# Mutating a minibinder against a HEPN domain protein

Target, a HEPN domain-containing protein from Pseudomonadota: MAYTLDLQNAARRHLRAAATLYAATGAGAQPGCKVVAGYLFGLAGELAVKQMMRDSGMRPLSPERRRDDPFYAHFPELKRLLLDQISGRRAGQLRAVAQSGRIFRQWHTDMRYAPSIEVPEARVEEWKADANELVNQMGAP

Starting binder, 70 residues: SDDESDADEEELRQALELLKKVLNEMFSDDGFFVDFEAISSTESDEEQLQALLDMLEEQQFKLIDAAFSS

Computed backbone of the complex, before any changes:
């Protein structure tokens, strides 16, 4: 039997995984775990935004225009592409995200390769808050 | 190599172990497409960690594809 993939559940699971890694102590609870947590917080936030985009009635562009498609982008490019294409009933929420200079500031998928010293714990805490905020917005009508 | 370098390697190994545990506990039965066995037997801890993080990036786009497939 086929099952339905659920962006909302995916966002929540990434958030839970990130929070677990972020809170890890004991042997080896180290800066590296916080960098990985920061990466997962970003992915959770992106999935939450993309679920809100879907709830707003937005749809992906054609496959040949994938490079311009916010559904297939990561922060920070996701914000820029989203701002150009916002539509539907959640447009106000999505515009607030796209125009925010604070939400996932300095987050990039490339951060997963960065030395831990280049990813301060305070920044990961900001990303944790951003991820929680977006996942909460995603779940509210 | 110095003590800082050795600690970094141990930190990466423990991050990898924790990530695998978390992914296994939270995603194992839900169609989340992470194949731990495809990468864990052949690479260093750093390479395995990066491969898992790369797979999670790729997985997001597969989730988008599935969410909108008709």
């Amino acid at each position: 039997m086929a099952y339905t993939l659920d962006l909302q559940n995916a966002a929540r699971r990434h958030l839970r995984a990130a929070a677990t890694l972020y809170a890890a102590t004991g042997a080896g609870a180290q800066p590296g775990c916080k960098v990985v947590a920061g990466y997962l917080f970003g992915l959770a936030g992106e999935l939450a935004v993309k679920q809100m985009m879907r709830d707003s009635g937005m749809r992906p562009l054609s496959p040949e225009r994938r490079r311009d498609d916010p559904f297939y982008a990561h922060f920070p490019e996701l914000k820029r592409l989203l701002l150009d294409q916002i539509s539907g009933r959640r447009a106000g929420q999505l515009r607030a995200v796209a125009q925010s200079g604070r939400i996932f500031r300095q987050w990039h998928t490339d951060m997963r390769y960065a030395p831990s010293i280049e990813v301060p714990e305070a920044r990961v805490e900001e990303w944790k808050a951003d991820a929680n905020e977006l996942v909460n917005q995603m779940g509210a009508p | 190599s110095d003590d800082e370098s050795d600690a970094d390697e141990e930190e990466l190994r423990q991050a990898l172990e924790l990530l695998k545990k978390v992914l296994n506990e939270m995603f194992s039965d839900d169609g989340f497409f992470v194949d731990f066995e495809a990468i864990s037997s052949t690479e260093s801890d750093e390479e395995q960690l990066q491969a898992l993080l790369d797979m999670l990036e790729e997985q997001q786009f597969k989730l988008i594809d599935a969410a909108f497939s008709s």

The binder's first helix lay along a largely nonpolar stretch of the target around A17, L21, C33 and V36, and the following loop passed target R13. Its second helix ran from target Y39 and R112 across to target P60, F71 and Y72. All structures and binding changes here are computational predictions, not experimental observations.

## 1. L18->I/Q50->K/A66->V

With L18->I/Q50->K/A66->V, predicted affinity held steady. Isoleucine met target L21 as leucine had, K50 stayed against target Y113 but lost the hydrogen bond to the target's R112 backbone, and V66 only grazed target L5. Those lost interactions seemed dispensable, but a tie was not carried forward.

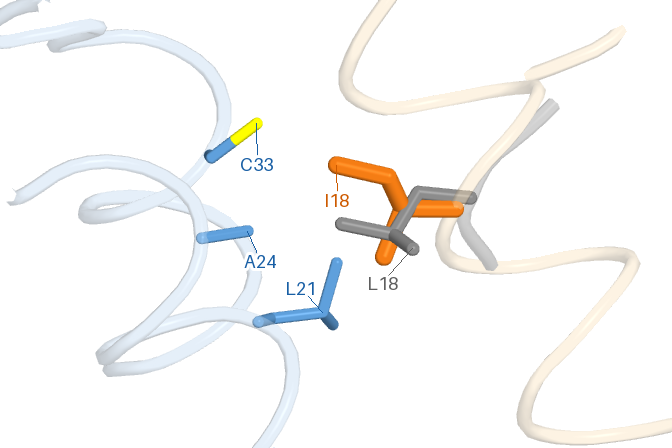
L18->I near target L21, A24 and C33, with the old side chain gray, the new one orange and target residues blue. Dashes in these pictures mark polar contacts in a single prediction; the discussion ignores those that don't recur across predictions.

## 2. E57->F/K62->Y/L63->K

Predicted affinity fell with E57->F/K62->Y/L63->K. In the second helix, F57 still touched target H74 but could not reproduce glutamate's hydrogen bond to it or its salt bridge to target R112. Binder residue 63 moved from target L5 to A10, and 62 stayed off the interface. Binder Q60 also lost its hydrogen bonds to target E46 and K50, so weaker polar pairing may explain the drop.

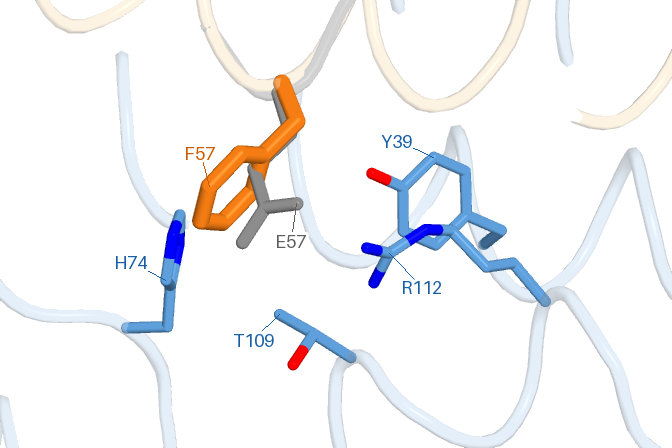
E57->F beside target Y39, H74, T109 and R112.

## 3. E57->D/A67->V

The E57->D/A67->V candidate ranked lower than the start. The shorter aspartate kept the salt bridge to target R112 but no longer reached H74 or T109. Binder V67 stayed against target L7 while losing its backbone hydrogen bond to target R54. Either mutation could have been responsible.

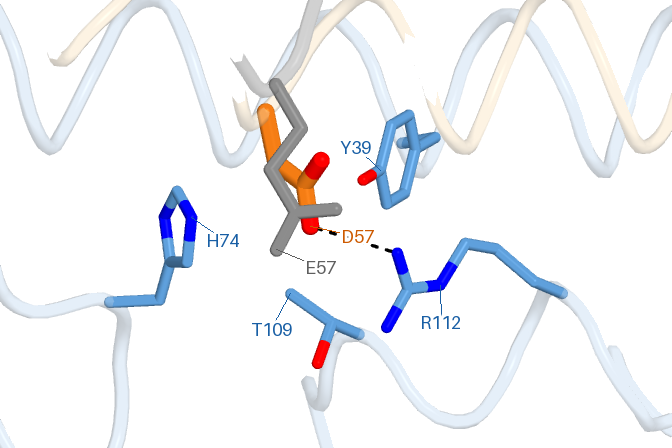
E57->D with target Y39, H74, T109 and R112.

## 4. E11->V/D30->Y/L63->F

E11->V/D30->Y/L63->F left the ranking about where it was. V11 let go of target Q30, and loop residue Y30 traded a salt bridge with target R13 for a hydrogen bond to the target's A10 backbone. The larger F63 left target L5 for A10, H14 and L47. Gains and losses may have cancelled.

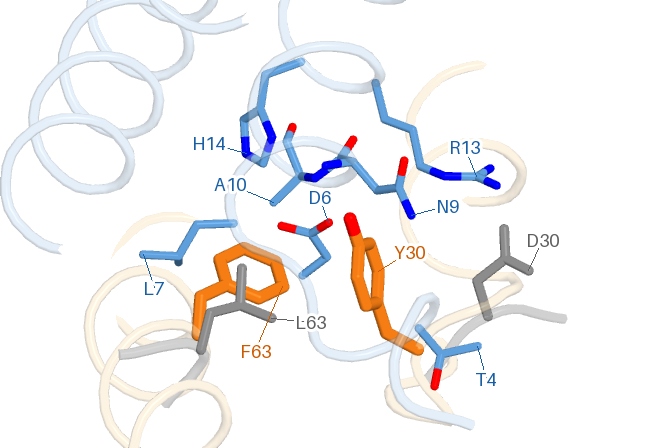
D30->Y and L63->F among target residues including L7, A10, R13 and H14.

## 5. F27->S/I64->L

Predicted affinity decreased for F27->S/I64->L. Serine removed the loop ring that had rested against target R13. L64 kept isoleucine's target neighbours, L7, K50, F71 and Y72, although its different branching may have fitted them less snugly.

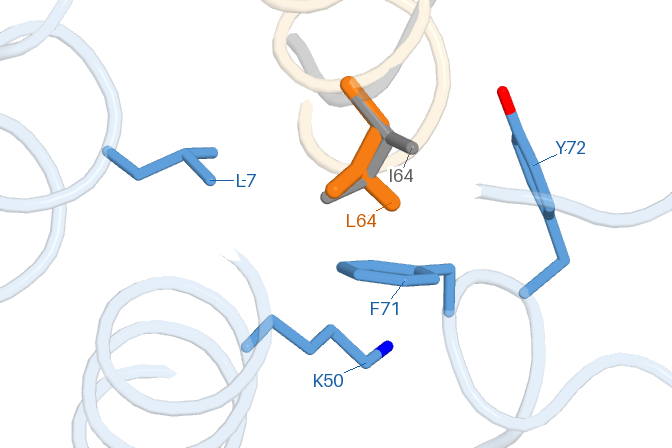
I64->L amid target L7, K50, F71 and Y72.

## 6. E11->Q/L18->R/L53->Y

With E11->Q/L18->R/L53->Y, predicted affinity rose, and this became the best design so far. In the first helix, L18 had touched target L21, whereas R18 lay along target A24, A29 and C33 and hydrogen-bonded to the T25 backbone. Arginine plausibly suits this spot because its long stem covers nonpolar surface while its tip donates to a carbonyl. Binder residue 11 shifted from target Q30 to P31, and Y53 kept leucine's target neighbours, V36, Y39 and R112. All three mutations were carried forward, their separate contributions unresolved.

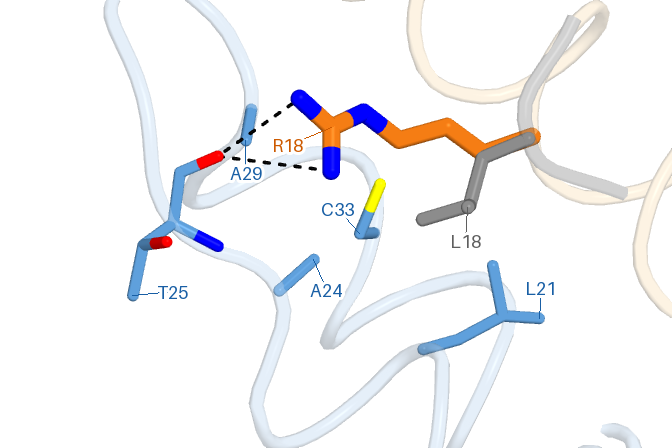
L18->R beside target L21, A24, T25, A29 and C33.

## 7. Q14->G/E57->D

Q14->G/E57->D ranked level with the best design so far. Glycine gave up most of the contact with target G28. D57 lost touch with target H74 but kept a hydrogen bond to target Y39 and the R112 salt bridge, suggesting that a shorter acid could serve here.

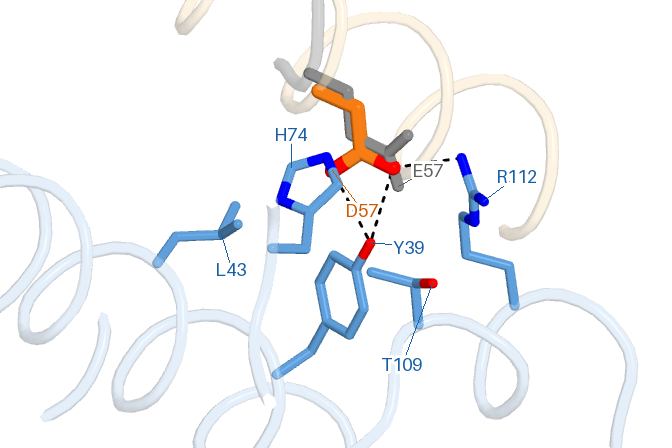
E57->D near target Y39, L43, H74, T109 and R112.

## 8. R18->K/L49->E/F61->W

R18->K/L49->E/F61->W lowered predicted affinity. Lysine preserved the positive charge but retained only target C33, losing the T25 backbone bond, which hints that charge alone was insufficient. Binder residue 49 remained marginal, and W61 met target Y72 and H74 as phenylalanine had. Binder Q60 also lost its hold on target E46 and L47, another possible cause.

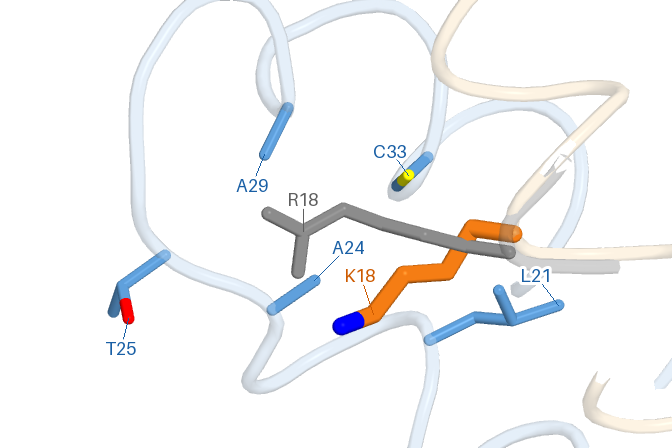
R18->K with target L21, A24, T25, A29 and C33.

## 9. Q11->I/Y53->L

The candidate carrying Q11->I/Y53->L ranked lower. I11 still touched target P31, while the restored L53 regained a backbone hydrogen bond to target Y39 but did not reach V36. Since binder R18 was still present, Q11, Y53 or both apparently contributed something of their own.

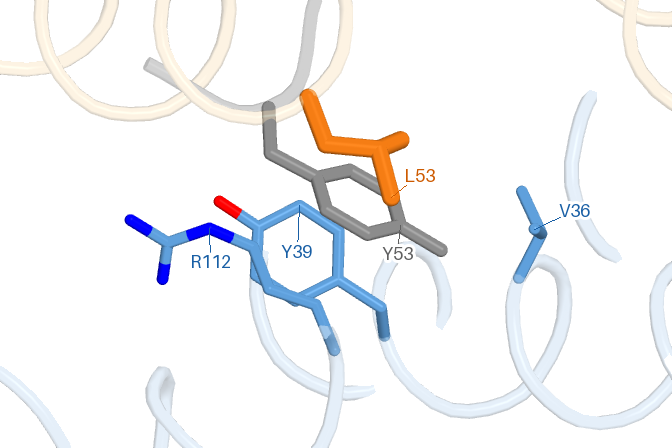
Y53->L against target V36, Y39 and R112.

## 10. Q14->E/D30->S

Predicted affinity was essentially unchanged by Q14->E/D30->S. E14 added target A29 to its G28 contact, and binder residue 30 moved from target Y3 to L5. Both positions faced target loops and appeared tolerant of a change in charge.

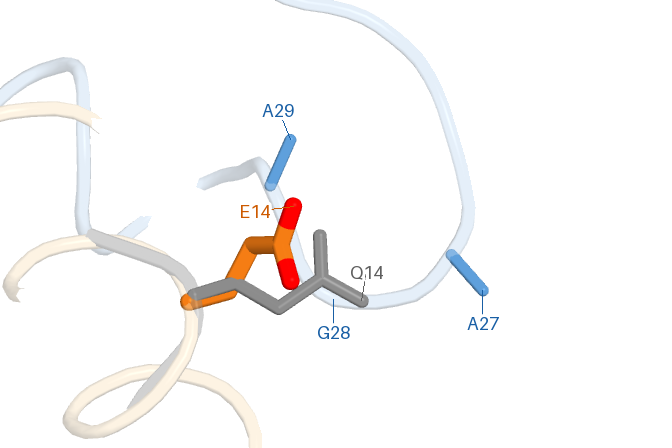
Q14->E next to target A27, G28 and A29.

## 11. R18->L/F68->Y

After R18->L/F68->Y, predicted affinity fell. Leucine returned to target L21, abandoning arginine's contacts around target T25. Near the end of the second helix, Y68 kept phenylalanine's neighbours and added a hydrogen bond to the target's M58 backbone. The reversion looks the likelier cause, though tyrosine was not tested alone.

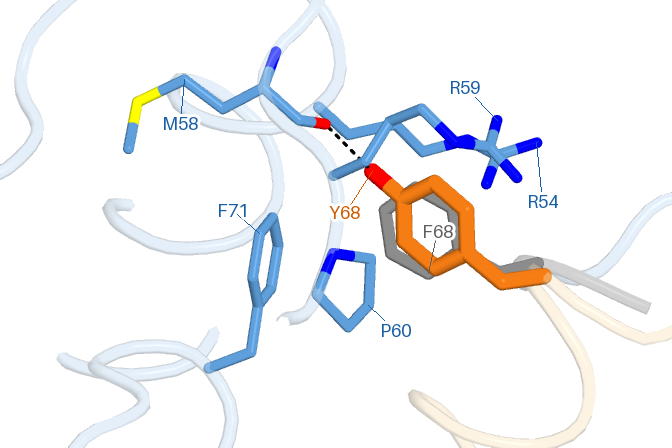
F68->Y among target R54, M58, R59, P60 and F71.

## 12. L49->V/L56->I

L49->V/L56->I brought a decrease in predicted affinity. Both leucines had only brushed the target. V49 made no lasting contact, I56 settled against target Y39, and binder Q60 exchanged target E46 and L47 for H14. Beta-branched residues favor helices less than leucine does, so they may have unsettled the second helix.

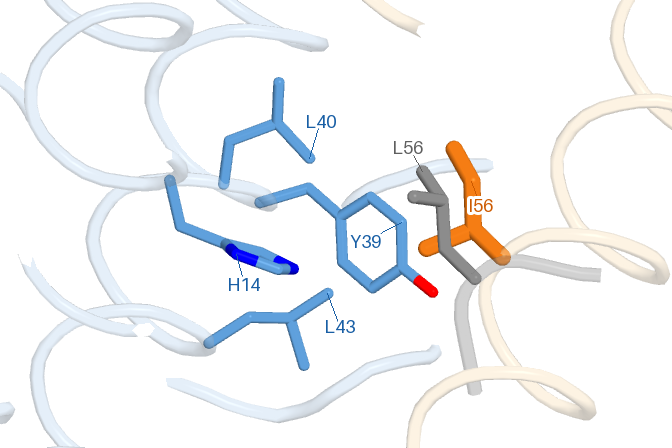
L56->I near target H14, Y39, L40 and L43.

## 13. V22->Y/D30->N

V22->Y/D30->N ranked below the best design so far. Valine had nestled among target A17, T20 and L21, but tyrosine lost L21, and binder R18 came away from target C33. The ring may have been too bulky for this meeting of helices. Binder N30 left target Y3 and made only glancing contacts.

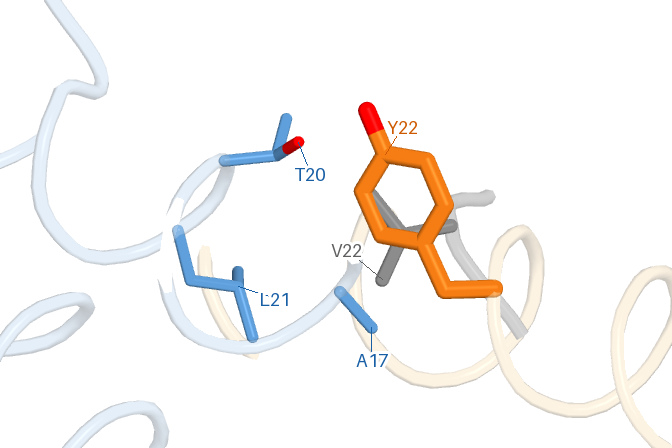
V22->Y facing target A17, T20 and L21.

## 14. D30->Q/F68->L

Predicted affinity decreased with D30->Q/F68->L. L68 kept target R54, P60 and F71 but exchanged R59 for Y72, perhaps covering the patch less well than a flat ring. Binder residue 30 moved from target Y3 to A10 and R13, and binder M26 lost its backbone hydrogen bond to that arginine, so the loop may share the blame.

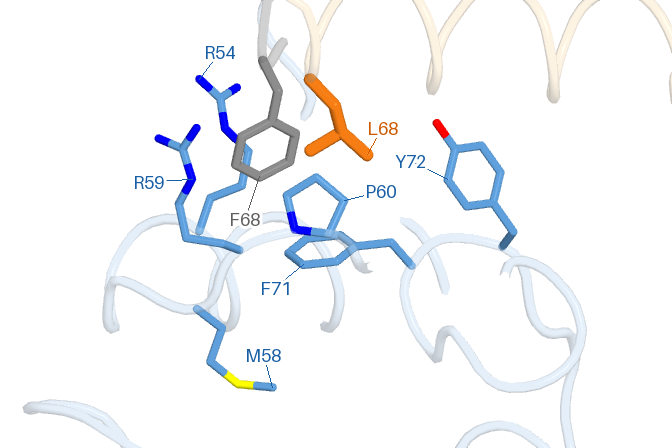
F68->L with target R54, R59, P60, F71 and Y72.

## 15. F27->M/I64->L

F27->M/I64->L ranked lower. F27 had only skimmed target R13, so methionine had little contact to lose, and L64 retained the same target neighbours. Nearby, binder Q60 lost its hydrogen bond to target K50, and binder A67 left target L7. Both candidates containing L64 had now fallen, suggesting that isoleucine's shape mattered, although both also replaced F27.

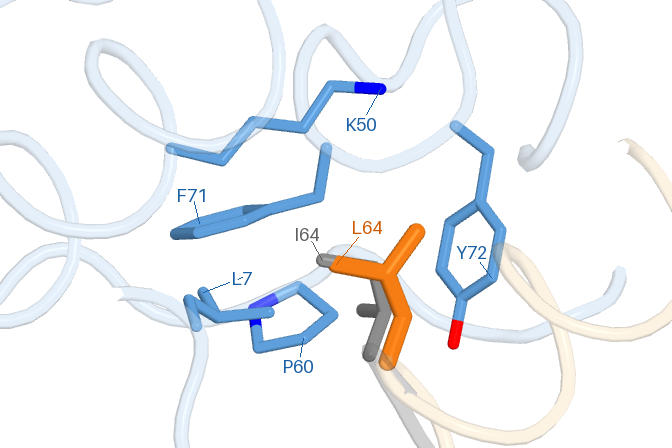
I64->L surrounded by target L7, K50, P60, F71 and Y72.

## 16. Q50->A/Y53->K/F68->I

With Q50->A/Y53->K/F68->I, predicted affinity fell sharply. A50 scarcely reached target Y113, K53 kept target Y39 but lost V36 and R112, and I68 slid from target R54 and R59 toward Y72. The salt bridge from binder D65 to target R66 also went. Removing aromatic rings from both ends of the second helix's contact face probably hurt, and lysine near target R112 may have added repulsion.

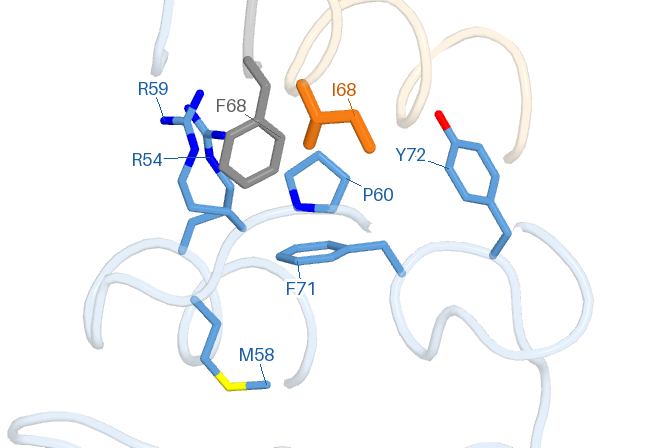
F68->I beside target R54, R59, P60, F71 and Y72.

## 17. A15->T/S70->Q

Predicted affinity increased with A15->T/S70->Q, and both mutations were carried forward. Alanine in the first helix had hardly reached target G32 and C33, whereas the larger threonine sat against them. Binder residue 70 had no stable target contact before or after, so filling a small gap at position 15 is the more plausible explanation. Elsewhere, binder L56 gained contact with target L40, and binder L63 with target A10.

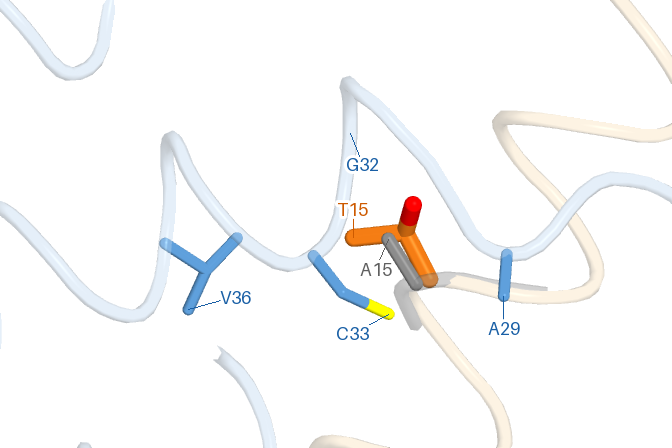
A15->T next to target A29, G32, C33 and V36.

## 18. Q14->S/E57->D/F61->D

Q14->S/E57->D/F61->D made no clear difference to predicted affinity and was not kept. S14 added a hydrogen bond to the target's A27 backbone. D57 still bonded to target H74 but lost the R112 salt bridge, and D61 kept target Y72 but not H74. The new bond, with another from binder Q11 to the target's G32 backbone, may have offset those losses.

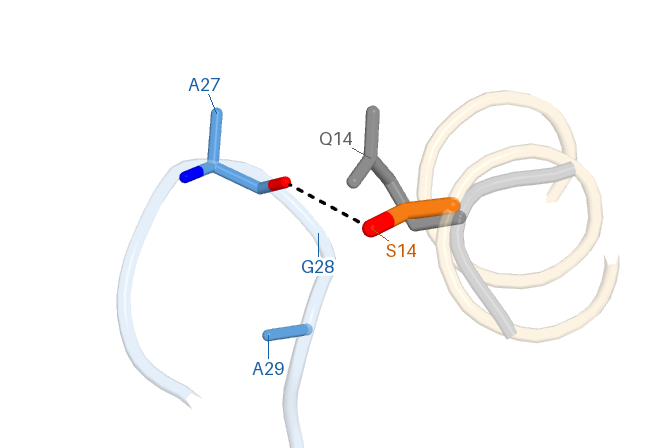
Q14->S alongside target A27, G28 and A29.

## The best design

Candidate 17 was the best overall, carrying E11->Q/A15->T/L18->R/L53->Y/S70->Q. It ranked far higher than the start, and its interface was predicted with confidence.

Its sequence: SDDESDADEEQLRQTLERLKKVLNEMFSDDGFFVDFEAISSTESDEEQLQALYDMLEEQQFKLIDAAFSQ

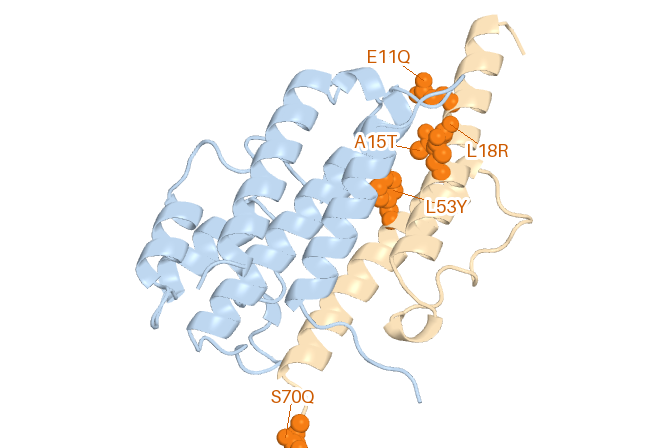
The final complex, with the target pale blue, the binder pale orange and side chains that differ from the start as orange spheres.

## What this target wants

Mutations were always tested in groups, so preferences at single positions are inferences. On the binder's first helix, the predictions favor arginine at 18 to reach the target's T25 backbone, threonine at 15 against target G32 and C33, and a compact nonpolar residue such as valine at 22. Glutamine at 11 belonged to the favored combination.

On the second helix, they favor tyrosine at 53 beside target Y39 and R112, isoleucine at 64 among target L7, K50, F71 and Y72, and phenylalanine at 68 over target R54, R59, P60 and F71. Polar pairs accompany this packing: an acid at 57 for target H74 and R112, glutamine at 60 for target E46 and K50, and aspartate at 65 for target R66, though the last two positions were never varied. Binder position 14 appeared permissive.

The predictions argue against nonaromatic residues at binder positions 53 and 68, lysine or leucine at 18, and a bulky ring at 22. Conservative swaps also deserve caution, since candidates with leucine at 64, or beta-branched residues at 49 and 56, ranked lower.